# Stepwise substitutions in a nanobody against bacterial dihydrofolate reductase

Target, dihydrofolate reductase: MKLILIAAVSKNGVIGKADALPWYIPEDLKHFKQMTTGKACLMGKRTFDSIMNRLKKPLPERESIVVSRQTDWQPPEGVKVFHSLEEALKYLEHHKEVMVIGGGQVYSQTIDKADKLILTEVHKEIDGDVLFPKFDKSLWNEVFREDHPEFSFVEYEKNEQ

Starting nanobody (VHH): EVQLVESGGGLVQPGGSLRLSCAASGFLFDDYAMSWVRQAPGKGLEWVATIDRYEGYPYYVDSVKGRFTISRDNAKKSLYLQMNSLRAEDTAVYYCARVPPGLTYLPKPGDFDHRGQGTLVTVSS

Predicted complex (target, then binder):
């Protein structure tokens, strides 16, 4: 199993604010859909709820894997719920690729296990209260970069140390 | 022919809630970002919210953040606006609007290529 984190991150580490993204980059939303379609997407309950609130359905053409400590929540048909990250990763062990799509707590719990980071680096410092976990770039190789005026698509793979 | 039909407006007390709906037809709804705009009596159009076509991510004018929720259901070809904690200044005709493809910025009121006939929301004590 290859564990991949995908996120858009500002210059100062912001990935969101409580109710919305602090930027408008439609190319990144297209990129996210392209990179995640057909794959299992691992997420926290809050991220799942945000998707349901705006789409009224889970992400189309993706397998939704939700981690939540709530024991009395019933997910929609086709959505898998696990009460710990360890249980979710056990279920996913035979998947070729697993996309971690947020939120901040799930990113923090998974980044040390990740094989790849797919990041959109937003070229501005942005006010926000949800941060992507800090990671030591010396442990990662940049294997792809596509620069645009206000953002870059960047991919990092874990070094063999 | 592109049609956008709003419903769900009405009279409500301050602090109340309403849910607006917009039924879309005549185009591939899934392929378009969609917006709500509003016009208060005697004022110009104001952008309220936009929901993108890729992942349904919402964007709001600051005055409605935390109170309004835009959503879409592509299977039903429908756009929604849940309005909570309504205030007198939210009184307006609310229009469903289609965002033309290719915009790289949040749409301004003059950027929409189609707009419905609107539904009136009145917030009065």
């Amino acid at each position: 199993m290859k564990l991949i984190l995908i996120a858009a991150v500002s210059k100062n580490g912001v990935i969101g604010k409580a109710d919305a993204l602090p930027w408008y980059i439609p190319e990144d939303l297209k990129h996210f859909k392209q990179m995640t379609t057909g794959k299992a997407c691992l997420m926290g309950k809050r991220t799942f709820d945000s998707i349901m609130n705006r789409l009224k359905k889970p992400l189309p053409e993706r397998e939704s894997i939700v981690v939540s400590r709530q024991t009395d929540w019933q997910p929609p048909e086709g959505v898998k719920v696990f009460h710990s990250l360890e249980e979710a990763l056990k279920y996913l062990e035979h998947h070729k690729e697993v996309m971690v799509i947020g939120g901040g707590q799930v990113y923090s719990q998974t980044i040390d296990k990740a094989d790849k980071l797919i990041l959109t680096e937003v070229h501005k410092e942005i006010d926000g209260d949800v941060l992507f976990p800090k990671f030591d770039k010396s442990l990662w190789n940049e294997v792809f970069r596509e620069d645009h005026p206000e953002f870059s698509f960047v991919e990092y793979e874990k070094n063999e140390q | 022919e592109v049609q956008l039909v709003e419903s769900g407006g009405g009279l409500v007390q301050p602090g109340g809630s309403l849910r607006l709906s917009c039924a879309a037809s005549g185009f591939l709804f899934d392929d378009y970002a969609m917006s709500w705009v509003r016009q208060a009596p005697g004022k110009g159009l104001e952008w309220v919210a936009t929901i993108d076509r890729y992942e349904g991510y919402p964007y709001y004018v600051d005055s409605v953040k935390g109170r309004f929720t835009i959503s879409r259901d592509n299977a039903k070809k429908s756009l929604y606006l849940q309005m909570n904690s309504l205030r007198a200044e939210d009184t307006a005709v609310y229009y469903c609007a289609r965002v033309p493809p290719g915009l790289t910025y949040l749409p301004k009121p003059g950027d929409f290529d189609h707009r419905g006939q609107g539904t009136l929301v009145t917030v009065s004590s």

The site considered here included a target loop running from Leu21 to Ile25, a helical stretch from Pro26 to Lys33, and the region from Arg54 to Arg62. The starting nanobody could not be placed on the target with confidence. Every structure and binding effect described here was predicted by computation, not measured. Numbering is sequential along each chain and follows no antibody scheme.

## Step 1: tyrosine 105 to phenylalanine

In a word, the prediction for tyrosine 105 to phenylalanine was worse. The substitution removed a hydroxyl from CDR3, but neither version had a reliable pose, so contacts could not explain the decline. The starting design was kept.

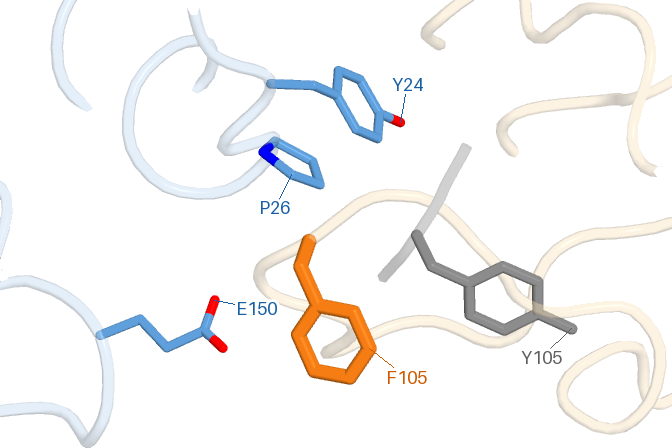
Tyrosine 105 to phenylalanine, with the old side chain in gray, the new one in orange, and target Tyr24, Pro26 and Glu150 in blue. Throughout, dashed lines are the polar contacts of just the one model drawn; some don't hold up in repeat predictions, and the text doesn't count them.

## Step 2: tyrosine 105 to arginine

In the tyrosine 105 to arginine variant, predicted recognition of the target improved over the starting design. The nanobody could now be placed, with Arg105 just grazing target Tyr24. So faint a contact did not account for the gain. Arg105 was carried forward.

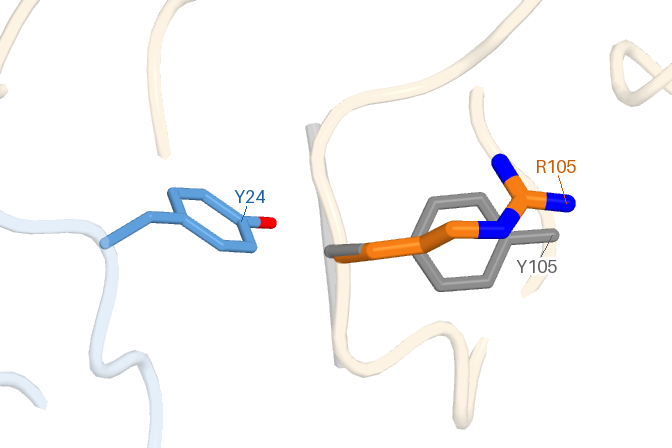
Tyrosine 105 to arginine, beside target Tyr24.

## Step 3: tyrosine 59 to leucine

Upon changing tyrosine 59 to leucine, the complex was predicted to form far less readily. Tyr59 in CDR2 had rested against target Tyr24, and with leucine the pose became uncertain. A branched aliphatic side chain probably could not replace the broad contact between aromatic rings. Tyr59 stayed.

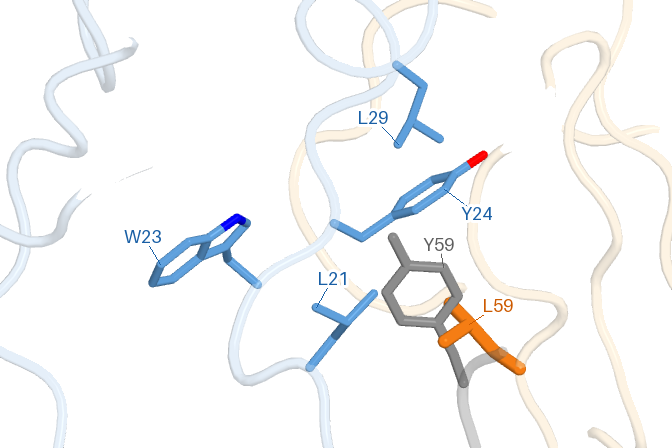
Tyrosine 59 to leucine, with target Leu21, Trp23, Tyr24 and Leu29.

## Step 4: alanine 33 to serine

For the binder carrying alanine 33 to serine, the modelled association was on par with the best design so far. Neither residue at this CDR1 position made a consistent contact with the target, so the added hydroxyl apparently had no partner there. The substitution was not adopted at this step.

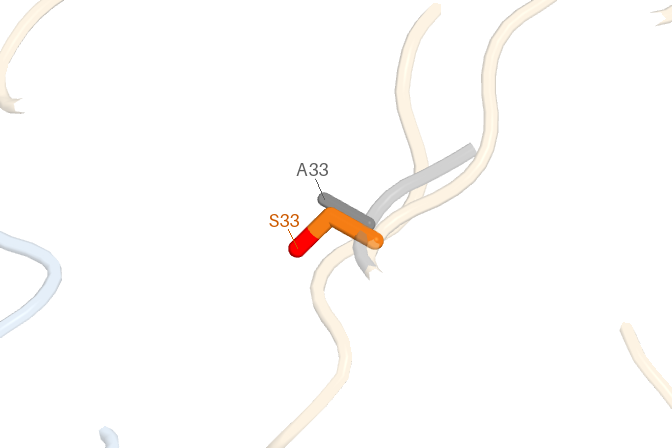
Alanine 33 to serine, with no target residue near enough to be drawn.

## Step 5: arginine 53 to proline

In this binder, arginine 53 to proline boosted predicted binding. Neither residue steadily touched the target, but contacts shifted around this part of CDR2. Binder Glu55 now lay against target Leu29, Tyr57 hydrogen bonded to the backbone of target Leu21, and Pro58 met target Arg54.

In exchange, binder Tyr57 left target Leu29, while target Arg54 lost a hydrogen bond with the binder's Gly56 backbone and its packing with binder Ser71. Proline restricts the backbone and may have favored a better-fitting loop shape. Pro53 was carried forward.

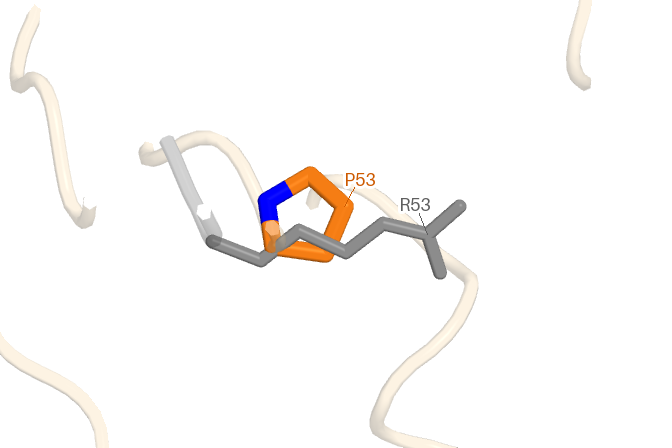
Arginine 53 to proline, with no target residue within drawing range.

## Step 6: tyrosine 54 to glutamate

Summed up briefly, the prediction for tyrosine 54 to glutamate was far worse. Tyr54 in CDR2 had lain against target Leu29 and Lys30, whereas the variant had no dependable pose. Any attraction between glutamate and the lysine apparently could not make up for losing the ring. Tyr54 was retained.

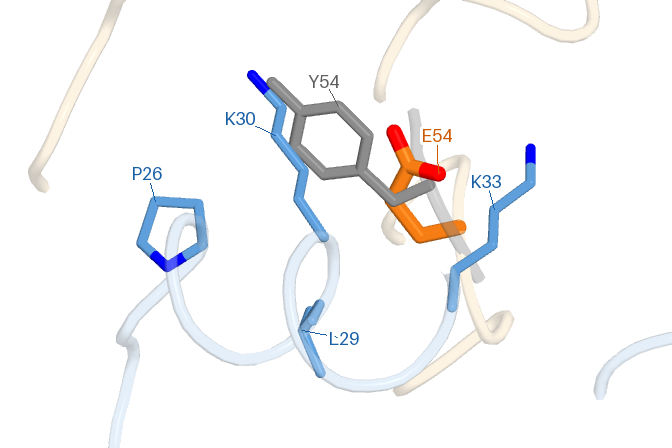
Tyrosine 54 to glutamate, near target Pro26, Leu29, Lys30 and Lys33.

## Step 7: glutamate 55 to valine

In the glutamate 55 to valine variant, computed recognition was poorer than in the best design so far. Glu55 had packed against target Leu29, Phe32 and Lys33, formed a salt bridge with target Arg62, and hydrogen bonded through its backbone to target Arg54. Valine preserved all but the Lys33 contact and the salt bridge.

Nearby, binder Tyr54 gained target Lys33 and the Gly56 backbone bonded to target Arg54, which lost its contact with binder Tyr57. The missing charge pair was a likely cause of the decline. Glu55 stayed.

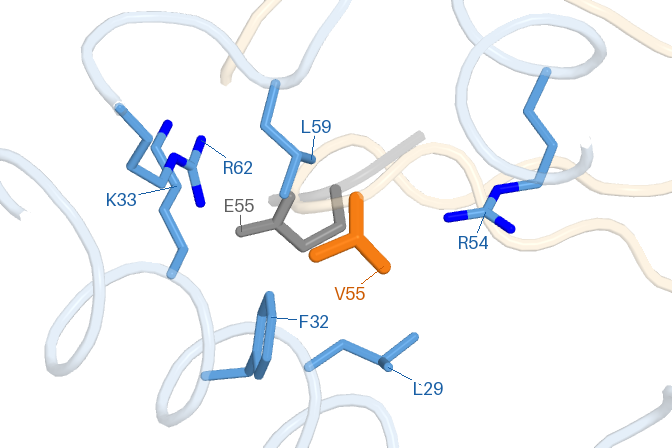
Glutamate 55 to valine, among target Leu29, Phe32, Lys33, Arg54 and Arg62.

## Step 8: alanine 33 to serine

Upon changing alanine 33 to serine in the design that now held Pro53, the complex was predicted to form far more readily. Ala33 had only brushed target Tyr24, but serine hydrogen bonded to it, and binder Thr50 also came to rest against that tyrosine.

The same substitution had been neutral in step 4. Pro53 was the only sequence difference between the two backgrounds, so it had probably brought position 33 within reach of a partner. Ser33 was carried forward.

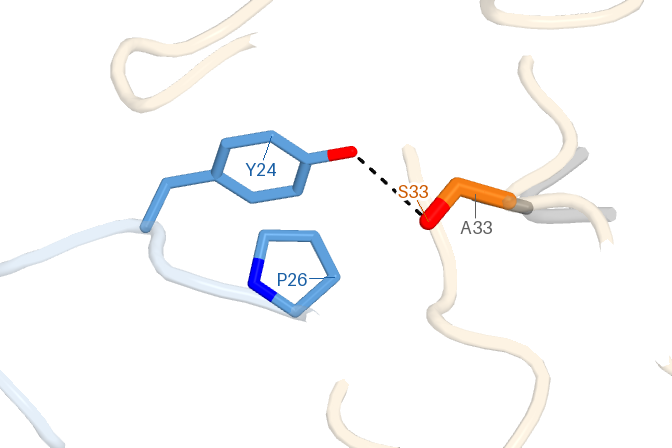
Alanine 33 to serine, with target Tyr24 and Pro26.

## Step 9: glutamate 55 to glycine

For the binder carrying glutamate 55 to glycine, predicted association was strongly disfavored relative to the best design so far. Without the side chain that had reached target Leu29, Phe32, Lys33 and Arg62, no reliable pose emerged. Glycine gave up the packing that valine had partly preserved, as well as the charge, and may also have loosened the loop. Glu55 was kept.

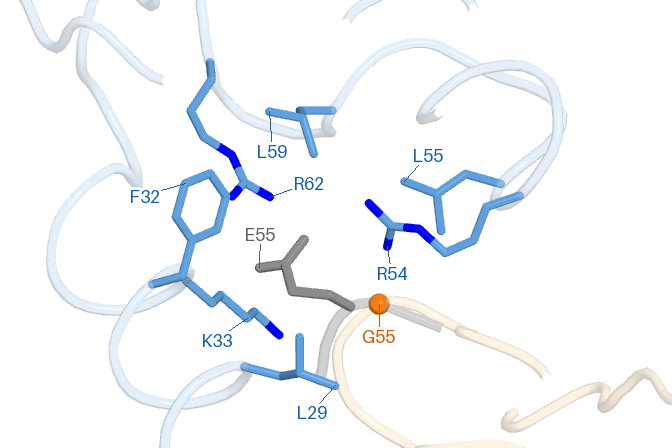
Glutamate 55 to glycine, near target Leu29, Phe32, Lys33, Arg54 and Arg62.

## Step 10: proline 58 to alanine and leucine 106 to aspartate

In this binder, proline 58 to alanine together with leucine 106 to aspartate greatly reduced predicted binding. Pro58 had contacted target Arg54, and Leu106 in CDR3 had leaned on target Tyr24. The variant could not be placed confidently. A charge beside the aromatic ring or a more flexible CDR2 might have been responsible, but the effects could not be separated. Both substitutions were dropped.

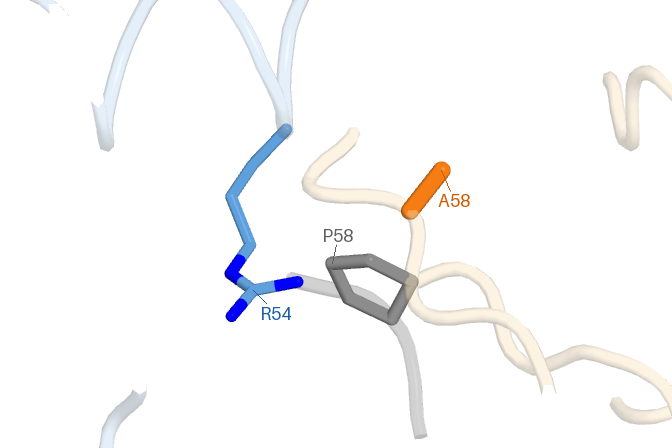
Proline 58 to alanine, beside target Arg54.

## Step 11: tyrosine 54 to glutamine

The short verdict on tyrosine 54 to glutamine was a far worse prediction. Tyr54 had spanned target Pro26, Leu29 and Lys30, while glutamine reached only Lys30. Since a neutral replacement fared badly too, the missing aromatic surface seemed a better explanation for step 6 than charge alone. Tyr54 stayed.

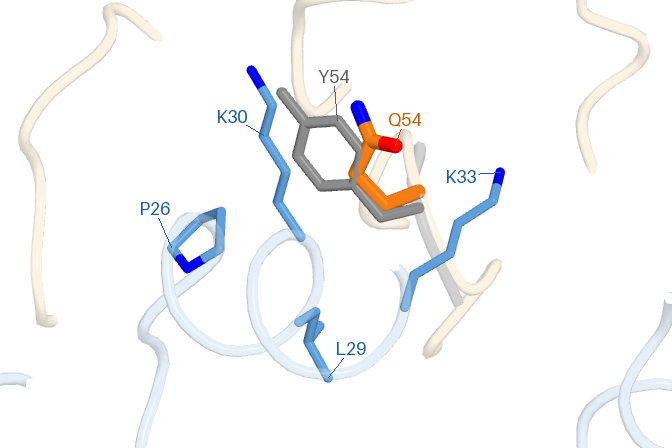
Tyrosine 54 to glutamine, with target Pro26, Leu29, Lys30 and Lys33.

## Step 12: tyrosine 57 to phenylalanine and proline 58 to glycine

In the variant combining tyrosine 57 to phenylalanine with proline 58 to glycine, modelled recognition improved over the best design so far. Tyr57 had touched target Leu21 and Arg54 and hydrogen bonded to the Leu21 backbone. Phe57 instead sat among target Leu29, Arg54, Leu55 and Leu59, a largely hydrophobic setting suited to a ring without a hydroxyl. Gly58 replaced proline's packing against target Arg54 with a hydrogen bond between the backbones.

Binder Ser33 and Asp52 gained packing with target Tyr24. Binder Tyr54 left target Leu29 but bonded through its backbone to target Lys33, and the Glu55 backbone lost its bond to target Arg54. Neither substitution could be credited alone, and both were carried forward.

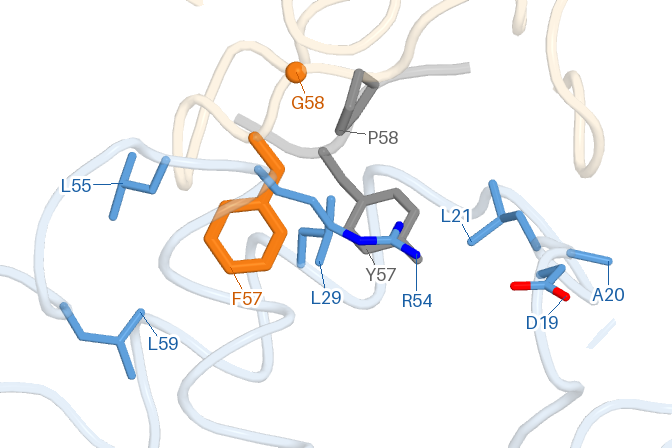
Tyrosine 57 to phenylalanine and proline 58 to glycine, with target Leu21, Leu29, Arg54, Leu55 and Leu59.

## Step 13: tyrosine 54 to glutamate and arginine 105 to isoleucine

Upon changing tyrosine 54 to glutamate and arginine 105 to isoleucine, the complex was expected to form far less readily. Glu54 held on to target Lys30 and Lys33 but lost Pro26. Arg105 had shared a backbone hydrogen bond with target Tyr24, whereas Ile105 merely skimmed target Pro22, Trp23 and Lys124.

Other CDR3 contacts shifted: the Gly102 backbone bonded to target Glu27, Leu103 met target Trp23 and Ile25, and Thr104 lost its packing with target Ile25 and its bond to target Glu150. Binder Asp52 also left target Tyr24. Glu54 had been damaging alone in step 6, so the share due to Ile105 was unclear. Neither was kept.

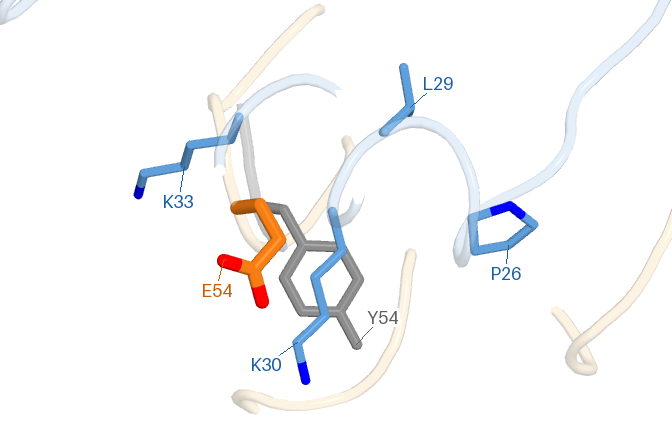
Tyrosine 54 to glutamate, beside target Pro26, Leu29, Lys30 and Lys33.

## Step 14: leucine 106 to glutamate

For the binder carrying leucine 106 to glutamate, computed association was disfavored relative to the best design so far. Leu106 had nestled against target Leu21 and Tyr24. Glutamate scarcely reached that tyrosine, and binder Arg105 lost its backbone hydrogen bond to it. A carboxylate probably suited this nonpolar patch poorly, consistent with step 10. Leu106 was retained.

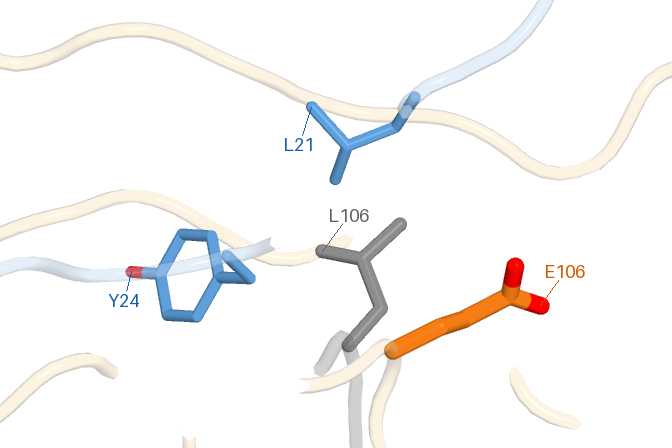
Leucine 106 to glutamate, with target Leu21 and Tyr24.

## Step 15: tyrosine 54 to arginine

In this binder, tyrosine 54 to arginine sharply reduced predicted binding. The new arginine kept the packing with target Lys30 and the backbone bond to target Lys33, but lost target Pro26 and placed a positive charge near Lys30. Repulsion may have contributed, although acidic, neutral and basic replacements had now all fared badly, pointing to loss of the ring as the shared cause. Tyr54 stayed.

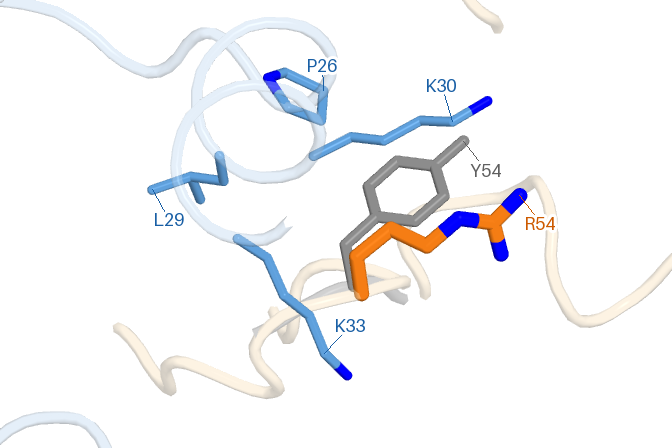
Tyrosine 54 to arginine, near target Pro26, Leu29, Lys30 and Lys33.

## Step 16: phenylalanine 57 to isoleucine

Put briefly, phenylalanine 57 to isoleucine was predicted to be far worse. Isoleucine still touched target Leu29 and Arg54 but no longer reached Leu55 or Leu59. Binder Gly58 lost its backbone bond with target Arg54, and binder Ser33 and Asp52 lost their packing with target Tyr24. Hydrophobicity alone seemed insufficient without the ring's length and shape. Phe57 was kept.

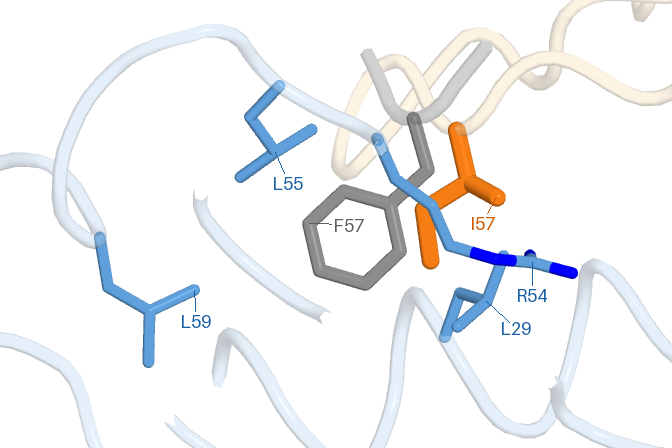
Phenylalanine 57 to isoleucine, among target Leu29, Arg54, Leu55 and Leu59.

## Step 17: aspartate 52 to tryptophan

In the aspartate 52 to tryptophan variant, predicted recognition was far poorer than in the best design so far. Both residues packed against target Tyr24 and Leu29. With tryptophan, however, binder Thr50 and Tyr59 lost target Tyr24, and the Tyr54 backbone lost its bond to target Lys33. The bulky indole probably crowded its neighbors away from the target. Asp52 stayed.

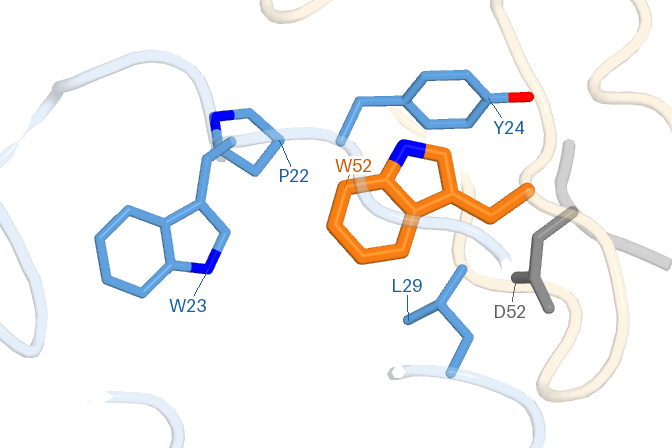
Aspartate 52 to tryptophan, with target Pro22, Trp23, Tyr24 and Leu29.

## The resulting design

The best design overall came from step 12 and differed from the start by Ser33, Pro53, Phe57, Gly58 and Arg105. It was predicted to bind far better than the starting nanobody, with a confidently modelled interface.

Final sequence: EVQLVESGGGLVQPGGSLRLSCAASGFLFDDYSMSWVRQAPGKGLEWVATIDPYEGFGYYVDSVKGRFTISRDNAKKSLYLQMNSLRAEDTAVYYCARVPPGLTRLPKPGDFDHRGQGTLVTVSS

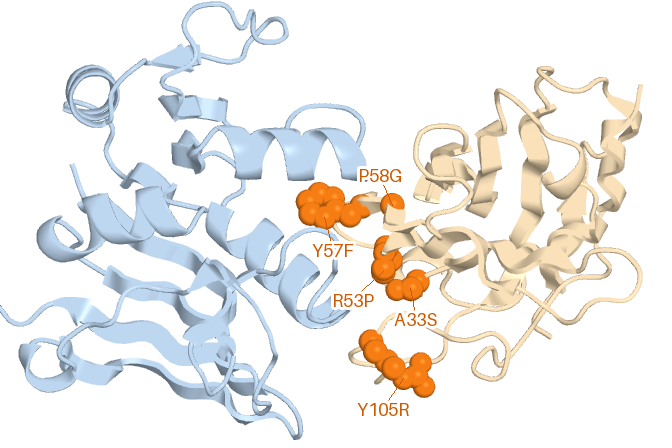
The whole final complex, with the target in pale blue, the binder in pale orange, and side chains that differ from the start as orange spheres.

## What this target wants from a binder

The predictions favored a binder that surrounded target Tyr24. This took a small hydrogen-bonding serine at binder position 33, an aromatic Tyr59, a nonpolar Leu106 and a compact Asp52, supported by Thr50 and by backbone bonds from Thr104 and Arg105. Arginine was preferred to tyrosine or phenylalanine at 105, for reasons the contacts left open.

Along the target helices, the predictions favored aromatic rings in CDR2: Tyr54 against target Pro26 and Lys30, and Phe57 among target Leu29, Leu55 and Leu59. Between them, Glu55 supplied both packing and a negative charge for target Arg62. Loop shape appeared to matter too, since Ser33 helped only once Pro53 was present, and Gly58, tested only alongside Phe57, bonded to the target backbone.

The changes to avoid, according to the predictions, were nonaromatic replacements at binder positions 54, 57 and 59, loss of the glutamate at 55, a negative charge at 106, and a bulky ring at 52.